Mutating a nanobody against the nucleotidase NT5C

An aspartate, side by side with a second one, is the most distinctive residue of this site: the pair gives one loop of the target a concentrated negative charge. Neighboring loops add a proline and a tryptophan, and nearby helices offer glycine, leucine and tyrosine. The target is the deoxypyrimidine-specific 5' nucleotidase type C protein (NT5C) from Oxalobacteraceae, and the binder is a nanobody. Every structure and outcome below comes from a structure prediction model, not from a measurement.

Target sequence: MKPLIFLDFDDVIAIHPDYTSGVVLAALRSGKPHLATELWANVFHQELRANLERLHDEFEPSYVISSTWSTYLSRDEIQEVLIRGGLGFVAASLHSNWRSATEVGSYRVTDIAAWLRTNGATRPFTYVILDDLSSGRTLVDSVLEPYTVFCDEWVGFTEVQLERAVAILRAQRTT
Starting nanobody sequence: DVQLVESGGGLVQPGGSLRLSCAASESIRYIRNLAWYRQGPGEQRELVAVIGIRGKTAYADSVKGRFTISRDNAKNMVYLLMSNLRPEDTAVYYCNRFLRGPWGQGTQVTVSS

Predicted structure:
């Protein structure tokens, strides 16, 4: 059974001060997104992408997008952004129920818990949640906290966070 | 959270200019994604312009070359300078820090002869 990664973008893999979700949306609406080469080189931080790829290589997971970006972008647009931004392995491994965040202003814990109930009633999941302390605040002190790696604002999914994600996933395989 | 209040809208003739202002209740110095949006009657809200911390901008194609977004971190202000206004620019304009709410009341811009 493939483990799941609930993947946030901002302050997990997207930490750039100028190449942001607003610039992504402008590029997608321009009709010429391929010309935004600086955006695609920078929107997802290179070292954070590399750490996510290391997690991917060990576990071969499926991804559920748990980012506010999924409230404004379609599945096809999210896949395009991931591919252009150097996360094609994420785009190729999206779960069929590809997002947990569908409405602006919803709580992260509520969205992920609802996704797990809807998709896991007949089959237990092995999973990890990658989020930050701002958007992921409601995960603190929740039943989901033991499965969550909290990234720091402006820092993201570093090697320390990678090791925590690995530990969370390995523990679930042995129990 | 940061409150953002729009002002500066009004009635203007085609080809005219107008400057919209967005006042923030807290420091905007480290807010990485400040933007103007607009919504015409019966339309979806659309991105108009965005500005990053170090001043990188992006614009909707429909306003490129006519509109300029700027930020003044010392005054906690975001501006939209609109020039060569057209009737199709008629909308309620909103300032927001993210692609999501909460949204303010906005400021009405009407371009009419």
């Amino acid at each position: 059974m493939k483990p799941l990664i609930f993947l946030d973008f901002d302050d997990v893999i997207a930490i750039h001060p100028d190449y942001t979700s607003g610039v992504v949306l402008a590029a997608l609406r321009s009709g010429k997104p391929h010309l935004a080469t600086e955006l695609w080189a920078n929107v997802f931080h290179q070292e954070l992408r590399a750490n996510l790829e290391r997690l991917h290589d060990e576990f071969e997971p499926s991804y559920v997008i748990s980012s506010t970006w999924s409230t404004y972008l379609s599945r096809d647009e999210i896949q395009e952004v991931l591919i252009r931004g150097g996360l094609g392995f994420v785009a190729a491994s999206l779960h069929s129920n590809w997002r947990s965040a569908t409405e602006v202003g919803s709580y992260r814990v509520t969205d992920i818990a609802a996704w797990l109930r809807t998709n896991g009633a007949t089959r237990p999941f092995t999973y990890v949640i990658l989020d930050d302390l701002s958007s992921g605040r409601t995960l603190v002190d929740s039943v989901l906290e033991p499965y969550t790696v909290f990234c720091d604002e402006w820092v993201g999914f570093t090697e320390v966070q990678l090791e925590r994600a690995v530990a969370i996933l390995r523990a679930q395989r042995t129990t | 959270d940061v409150q953002l209040v729009e002002s500066g809208g009004g009635l203007v003739q085609p080809g005219g200019s107008l400057r919209l202002s967005c006042a923030a209740s807290e420091s905007i110095r480290y807010i990485r994604n400040l933007a103007w949006y607009r919504q015409g009657p019966g339309e979806q809200r659309e991105l108009v312009a965005v500005i990053g911390i170090r001043g990188k901008t992006a614009y909707a194609d429909s306003v490129k070359g006519r509109f300029t977004i700027s930020r003044d971190n010392a005054k906690n202000m975001v501006y939209l300078l609109m020039s060569n206004l057209r009737p199709e620019d008629t909308a309620v304009y909103y300032c927001n820090r993210f692609l999501r709410g909460p949204w303010g009341q906005g400021t009405q811009v009407t371009v009419s002869s």

Residues are numbered straight along each chain shown. The aspartate pair is Asp10 and Asp11 of the target. In the starting design, the nanobody's Arg32, in CDR1, forms a salt bridge with Asp11. CDR2 lies over the target's Pro17 and Asp18, while CDR3 reaches Leu25, Tyr72 and Val104. This is the first working design, and each variant is compared with the working design of its moment.

1. What follows from isoleucine 53 to lysine in CDR2, made together with leucine 99 to valine in CDR3? The variant comes out behind in the prediction, and the working design stays as it is. There, Ile53 packs on the target's Pro17 and Trp154 and its backbone hydrogen-bonds to Pro17 and Asp18, while Leu99 packs on Leu25 and Tyr72. The model finds no dependable placement for the variant, so its new contacts are unknown. Lysine probably suits this spot poorly because it brings charge to a nonpolar packing position, though the pair cannot be separated.

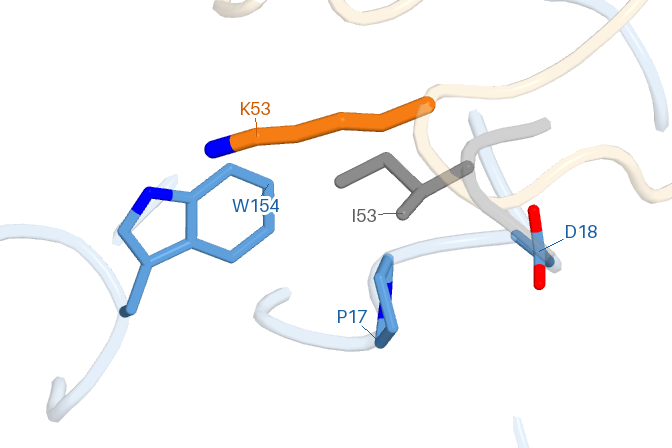
Isoleucine 53 to lysine, with the old side chain in gray, the new one in orange and the target's Pro17, Asp18 and Trp154 in blue. Dashes in these pictures mark polar contacts in a single prediction; only those that persist from model to model count as bonds in the text.

2. Can CDR2 take lysine 56 to arginine while CDR3 takes leucine 99 to glutamine? Together these are predicted to be damaging, and neither is kept. Lys56 packs on the target's Asp18 and Tyr19, and Leu99 on Leu25 and Tyr72; the variant's own contacts cannot be read with confidence. Arginine keeps the positive charge, so the likelier problem is glutamine, a polar side chain facing the nonpolar Leu25. That remains an inference, since the mutations come as a pair.

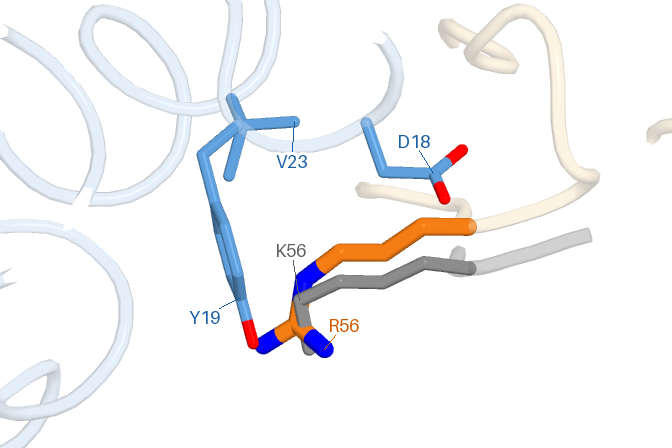
Lysine 56 to arginine, shown with the target's Asp18, Tyr19 and Val23.

3. What if arginine 32 to lysine, in CDR1, is joined by lysine 56 to leucine in CDR2? The variant is computed to be unfavorable, and the working design is unchanged. Arg32 bridges to the target's Asp11 and packs on Thr20 and Trp154, while Lys56 rests against Asp18 and Tyr19. No reliable pose shows what replaces these contacts. Lysine preserves the charge at 32, so lost charge there cannot be the explanation; nonpolar leucine beside the acidic Asp18 may be part of it.

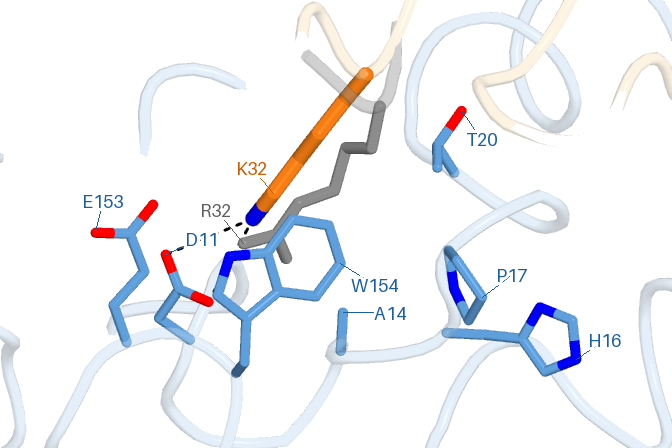
Arginine 32 to lysine, shown with target residues including Asp11, Thr20, Glu153 and Trp154.

4. How does CDR3 respond to phenylalanine 98 to methionine alongside leucine 99 to valine? This variant comes out ahead in the prediction, and both mutations pass into the working design. Phe98 has no lasting contact with the target, whereas Met98 packs on Gly22, Leu25 and Tyr72. Val99 only grazes Tyr72 and Val104, a weaker hold than Leu99 had. There are other costs: Val50 no longer packs on Val23, and the backbones of Ile53 and Arg54 lose their hydrogen bonds to Asp18. The gain plausibly reflects methionine's flexible, nonpolar side chain meeting a partly nonpolar surface.

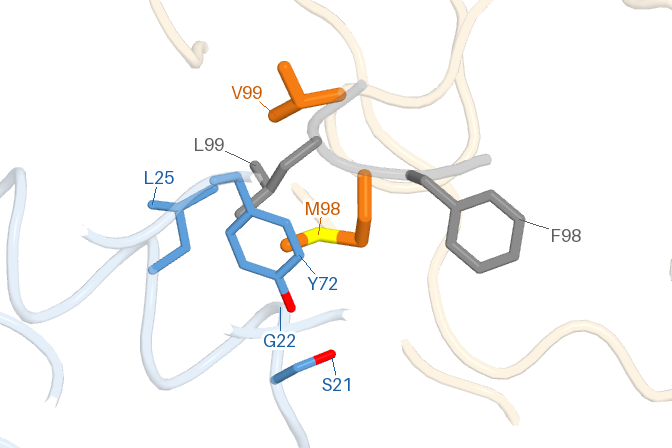
Phenylalanine 98 to methionine and leucine 99 to valine, with the old binder laid onto the new pose beside the target's Ser21, Gly22, Leu25 and Tyr72.

5. What do two new tyrosines do, through alanine 58 to tyrosine in CDR2 and arginine 100 to tyrosine in CDR3? They are predicted to be strongly damaging, and the working design stands. Both original residues make only marginal contact, Ala58 with the target's Ala26 and Arg100 with Thr68 and Val104. The variant has no trustworthy pose. Tyrosine is much larger than alanine, so crowding at 58 is one possible reason, but the contacts do not settle it.

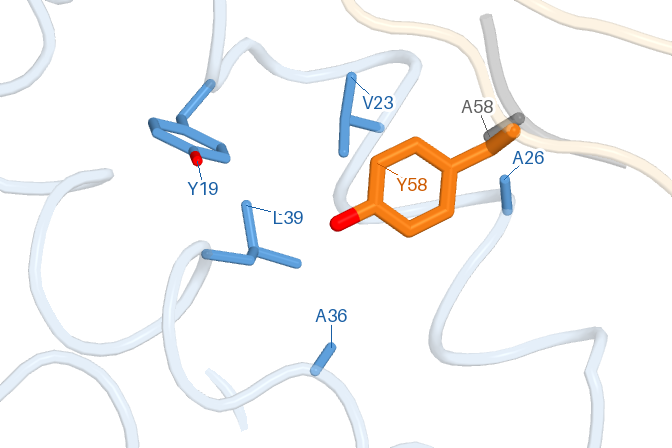
Alanine 58 to tyrosine, shown with target residues including Tyr19, Val23 and Ala26.

6. Within CDR1, what happens when tyrosine 30 to glycine meets asparagine 33 to aspartate? The variant falls far behind in the prediction and is set aside. Tyr30 has no steady contact with the target. Asn33 hydrogen-bonds to Thr20 and Ser21 and to the backbone of Gly22. Aspartate is close to asparagine in size and can also hydrogen-bond, so the known contacts do not explain so large a drop.

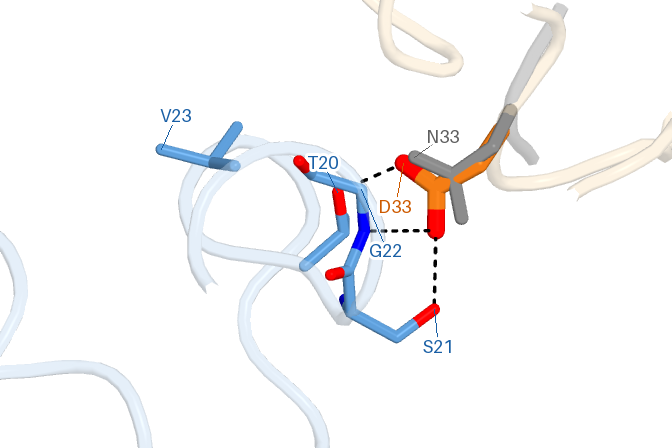
Asparagine 33 to aspartate, shown with the target's Thr20, Ser21, Gly22 and Val23.

7. Suppose arginine 32 to asparagine, in CDR1, is paired with arginine 100 to glutamate in CDR3: how does the binder fare? Far worse, by the computed outcome, and the working design is retained. Its Arg32 now forms salt bridges with both Asp11 and Glu153 of the target and packs on Trp154; Arg100 is only marginally in touch. The variant's pose is uncertain. Asparagine has no charge to offer those acids, which probably contributes, though glutamate at 100 may matter too.

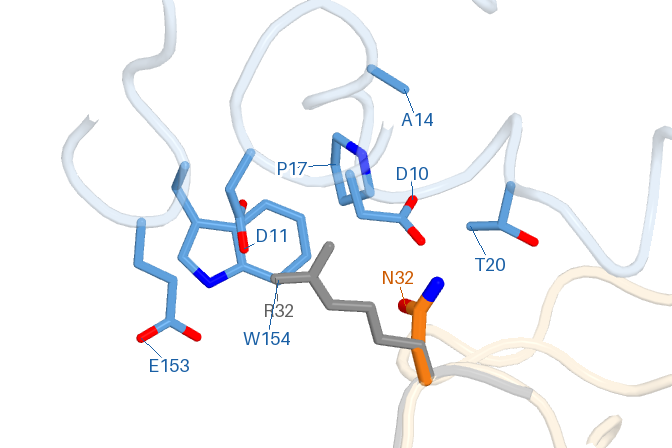
Arginine 32 to asparagine, laid onto the earlier design's pose with target residues including Asp10, Asp11, Glu153 and Trp154.

8. And if arginine 32 to methionine is combined with methionine 98 to phenylalanine, which restores the starting residue in CDR3? This is computed to be highly unfavorable, so both positions stay as they were. At stake are Arg32's salt bridges to the target's Asp11 and Glu153, and Met98's packing on Gly22, Leu25 and Tyr72. What becomes of them is unresolved. A nonpolar methionine cannot answer the acids at 32, a likely but not isolated cause.

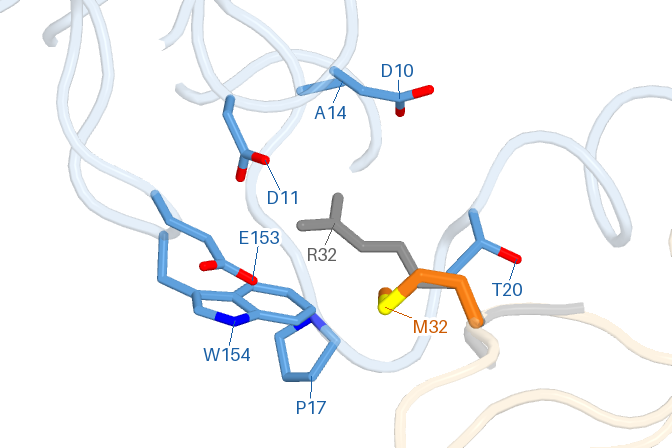
Arginine 32 to methionine, laid onto the earlier design's pose with target residues including Asp11, Glu153 and Trp154.

9. Does an aromatic side chain serve in CDR1, when arginine 32 to tyrosine is accompanied by arginine 54 to isoleucine in CDR2? The pair is predicted to be severely damaging and is not adopted. Arg32 bridges to the target's Asp11 and Glu153 and packs on Trp154; Arg54 bridges to Asp18 and packs on it and Pro17. The model gives no firm picture of the replacements. Two positive charges opposite acidic residues disappear at once, which is the simplest inference for the drop.

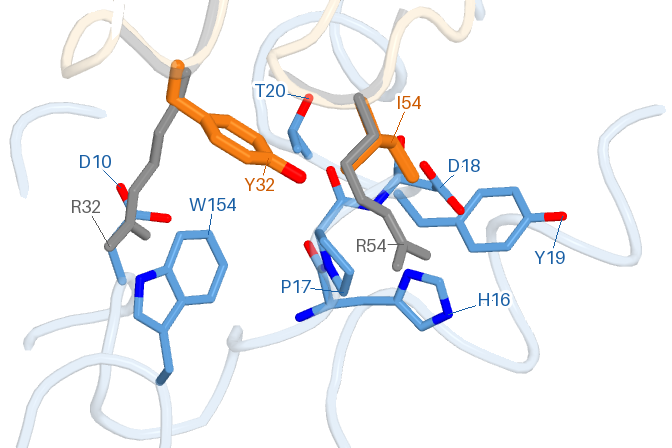
Arginine 32 to tyrosine and arginine 54 to isoleucine, laid onto the earlier design's pose with target residues including Asp10, Pro17, Asp18 and Trp154.

10. What remains of the interface after arginine 32 to glycine in CDR1 and valine 50 to serine in CDR2? The variant lands far behind in the prediction, leaving the working design in place. Glycine has no side chain to replace Arg32's salt bridges with the target's Asp11 and Glu153 or its packing on Trp154. Val50 packs on Gly22, where serine is smaller and more polar. The loss at 32 seems the larger one, but with no settled pose this is only an inference.

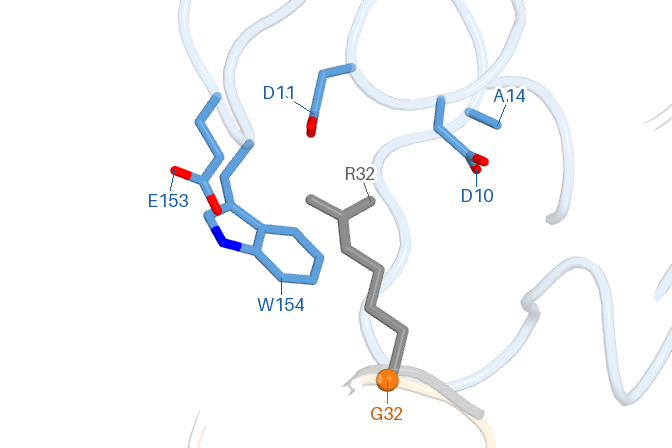
Arginine 32 to glycine, laid onto the earlier design's pose with target residues including Asp11, Glu153 and Trp154.

11. How much depends on side-chain identity when asparagine 33 to glycine, in CDR1, joins methionine 98 to isoleucine in CDR3? The computed result is heavily unfavorable, and neither mutation is carried on. Asn33 hydrogen-bonds to the target's Thr20 and Ser21 and to Gly22's backbone, and glycine has no side chain with which to do so. That loss is a reasonable explanation. Isoleucine, like Met98, is nonpolar, so polarity gives no reason to blame it; its actual contacts are unclear.

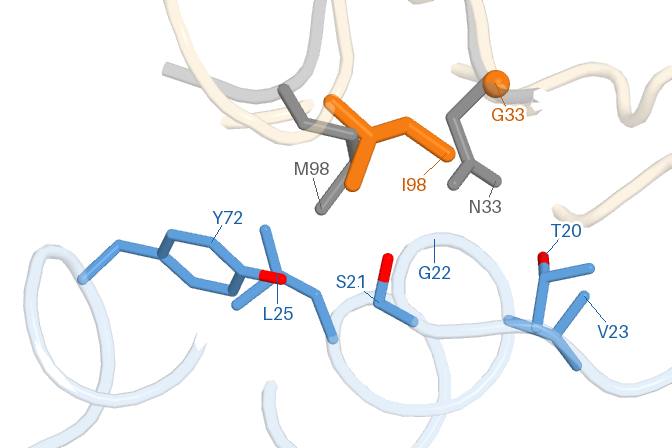
Asparagine 33 to glycine and methionine 98 to isoleucine, laid onto the earlier design's pose with target residues including Ser21, Gly22, Leu25 and Tyr72.

12. Is there room for asparagine 33 to arginine in CDR1, with arginine 100 to histidine in CDR3? The combination is predicted to be strongly damaging, and the working design persists. Asn33 sits among the target's Thr20, Ser21 and Gly22, hydrogen-bonded to all three, while Arg100 has only slight contact. Arginine is much bulkier than asparagine and may not fit there, although the absence of a confident placement leaves this open.

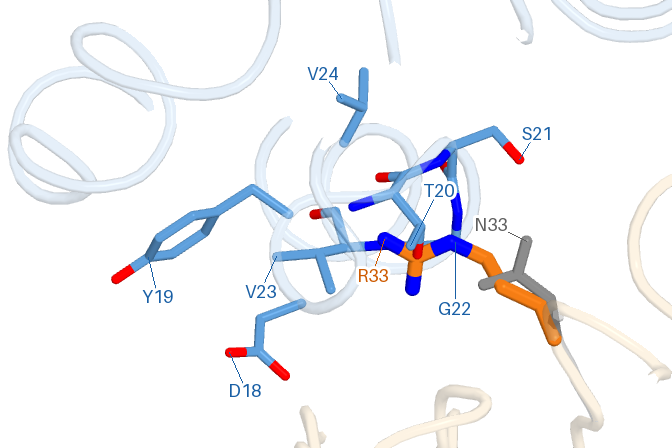
Asparagine 33 to arginine, laid onto the earlier design's pose with target residues including Thr20, Ser21 and Gly22.

13. What does reversing a charge do, with arginine 32 to glutamate in CDR1 and arginine 54 to isoleucine in CDR2? The variant trails by a wide margin in the prediction and is dropped. Arg32 pairs with the target's Asp11 and Glu153, and Arg54 with Asp18. Glutamate would set negative against negative, so repulsion is a likely contributor; the loss of Arg54 is mixed in, and the resulting pose is unclear.

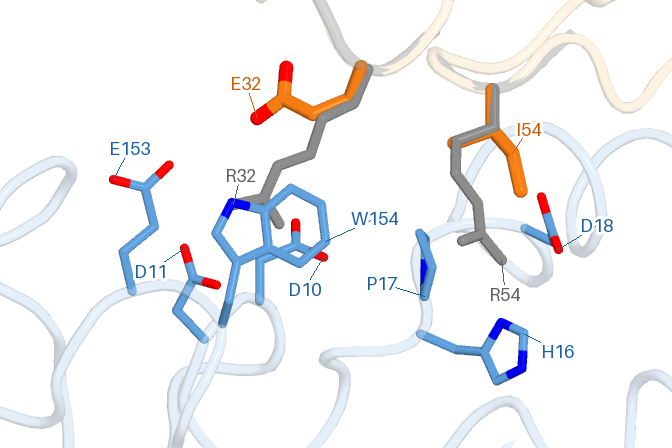
Arginine 32 to glutamate and arginine 54 to isoleucine, laid onto the earlier design's pose with target residues including Asp11, Asp18 and Glu153.

14. Can a smaller polar residue stand in, when asparagine 33 to serine in CDR1 comes with lysine 56 to tyrosine in CDR2? Together they are computed to be very unfavorable, and the working design holds. Asn33 makes its hydrogen bonds to the target's Thr20, Ser21 and Gly22, and Lys56 packs on Asp18 and Tyr19. Serine can hydrogen-bond too, but it is shorter and may not reach the same partners. Tyrosine's share of the loss cannot be told apart.

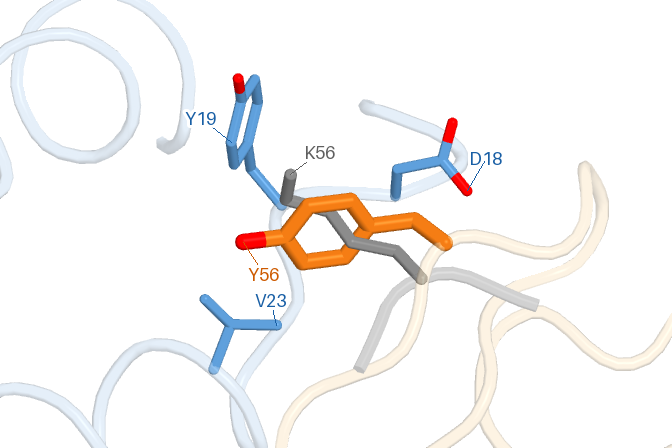
Lysine 56 to tyrosine, shown with the target's Asp18, Tyr19 and Val23.

15. What if asparagine 33 to aspartate returns in CDR1, this time beside glycine 52 to alanine in CDR2? The variant is predicted to be strongly advantageous, and it becomes the working design. Asp33 keeps the hydrogen bonds to the target's Thr20, Ser21 and Gly22 and also packs on Gly22. Ala52 packs on Asp18 and Thr20, where Gly52 has no steady contact. Lys56 gains a backbone hydrogen bond to Asp18 and packing on Val23, while Arg32 loses its bridge to Glu153. Alanine's small side chain may add contact without much bulk, but the credit belongs to the pair.

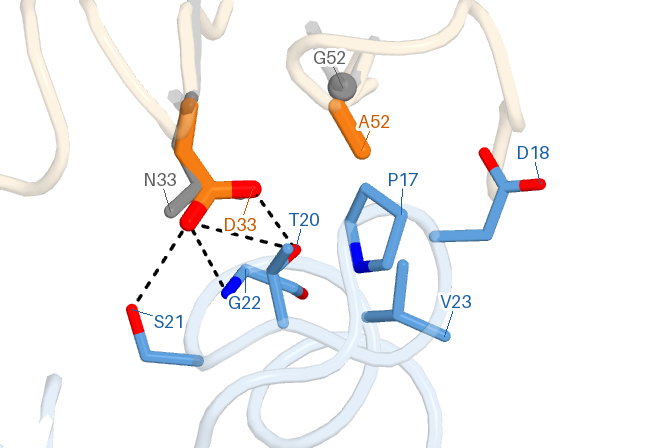
Asparagine 33 to aspartate and glycine 52 to alanine, shown with target residues including Asp18, Thr20, Ser21 and Gly22.

16. How does the binder take tyrosine 30 to glycine in CDR1 with lysine 56 to asparagine in CDR2? It comes out ahead in the prediction, and both mutations are kept. Residue 30 has no steady contact with the target before or after. Asn56 gives up Lys56's packing on Tyr19 and Val23 but stays packed on Asp18, keeps the backbone hydrogen bond to it, and adds a side-chain hydrogen bond to Asp18's backbone. Arg100 now hydrogen-bonds to Thr71's backbone and packs on Thr71 and Tyr72. Asparagine's compact polar group plausibly helps at 56, though the variant does not isolate it.

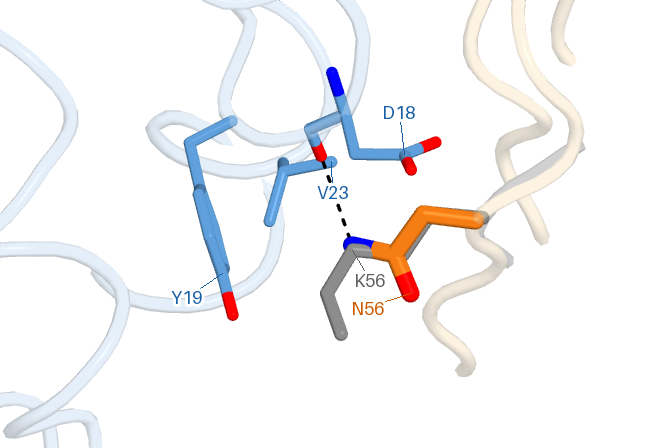
Lysine 56 to asparagine, shown with the target's Asp18, Tyr19 and Val23.

This last variant is the best design overall, predicted to be far ahead of the starting one, with a confidently modelled interface.

Final nanobody sequence: DVQLVESGGGLVQPGGSLRLSCAASESIRGIRDLAWYRQGPGEQRELVAVIAIRGNTAYADSVKGRFTISRDNAKNMVYLLMSNLRPEDTAVYYCNRMVRGPWGQGTQVTVSS

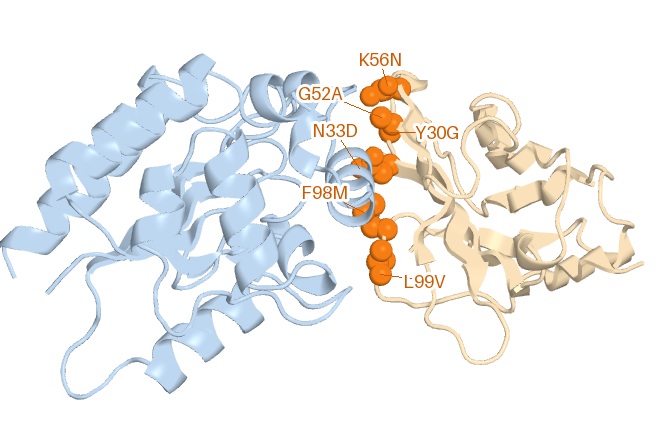
The whole final complex, with the target in pale blue, the binder in pale orange and the side chains that differ from the start as orange spheres.

What, then, does this target want from a binder? The predictions favor arginine at 32, where it ends up bridging to the target's Asp10 and Asp11 and packing on Trp154. Lysine, asparagine, methionine, tyrosine, glycine and glutamate all fall behind there, though always alongside a second mutation. At 33 they favor a compact hydrogen-bonding side chain facing Thr20, Ser21 and Gly22. Aspartate serves in the final design but failed in other company, so context matters; glycine, serine and arginine are best avoided.

CDR2 does best with small or nonpolar residues at 50, 52 and 53, and with asparagine at 56, against Asp18. Arginine, leucine and tyrosine at 56 all lose, each in a pair. Arg54 is worth keeping, although isoleucine was tried there only while Arg32 was also replaced. In CDR3, methionine at 98 suits Gly22, Leu25 and Tyr72 better than phenylalanine or isoleucine appears to, and arginine at 100 finally earns contacts with Thr71 and Tyr72. Valine is accepted at 99, and glycine at 30 in the final setting. The broad cautions are to avoid removing positive charge opposite the aspartates, and to be wary of bulk at 33 and perhaps at 58.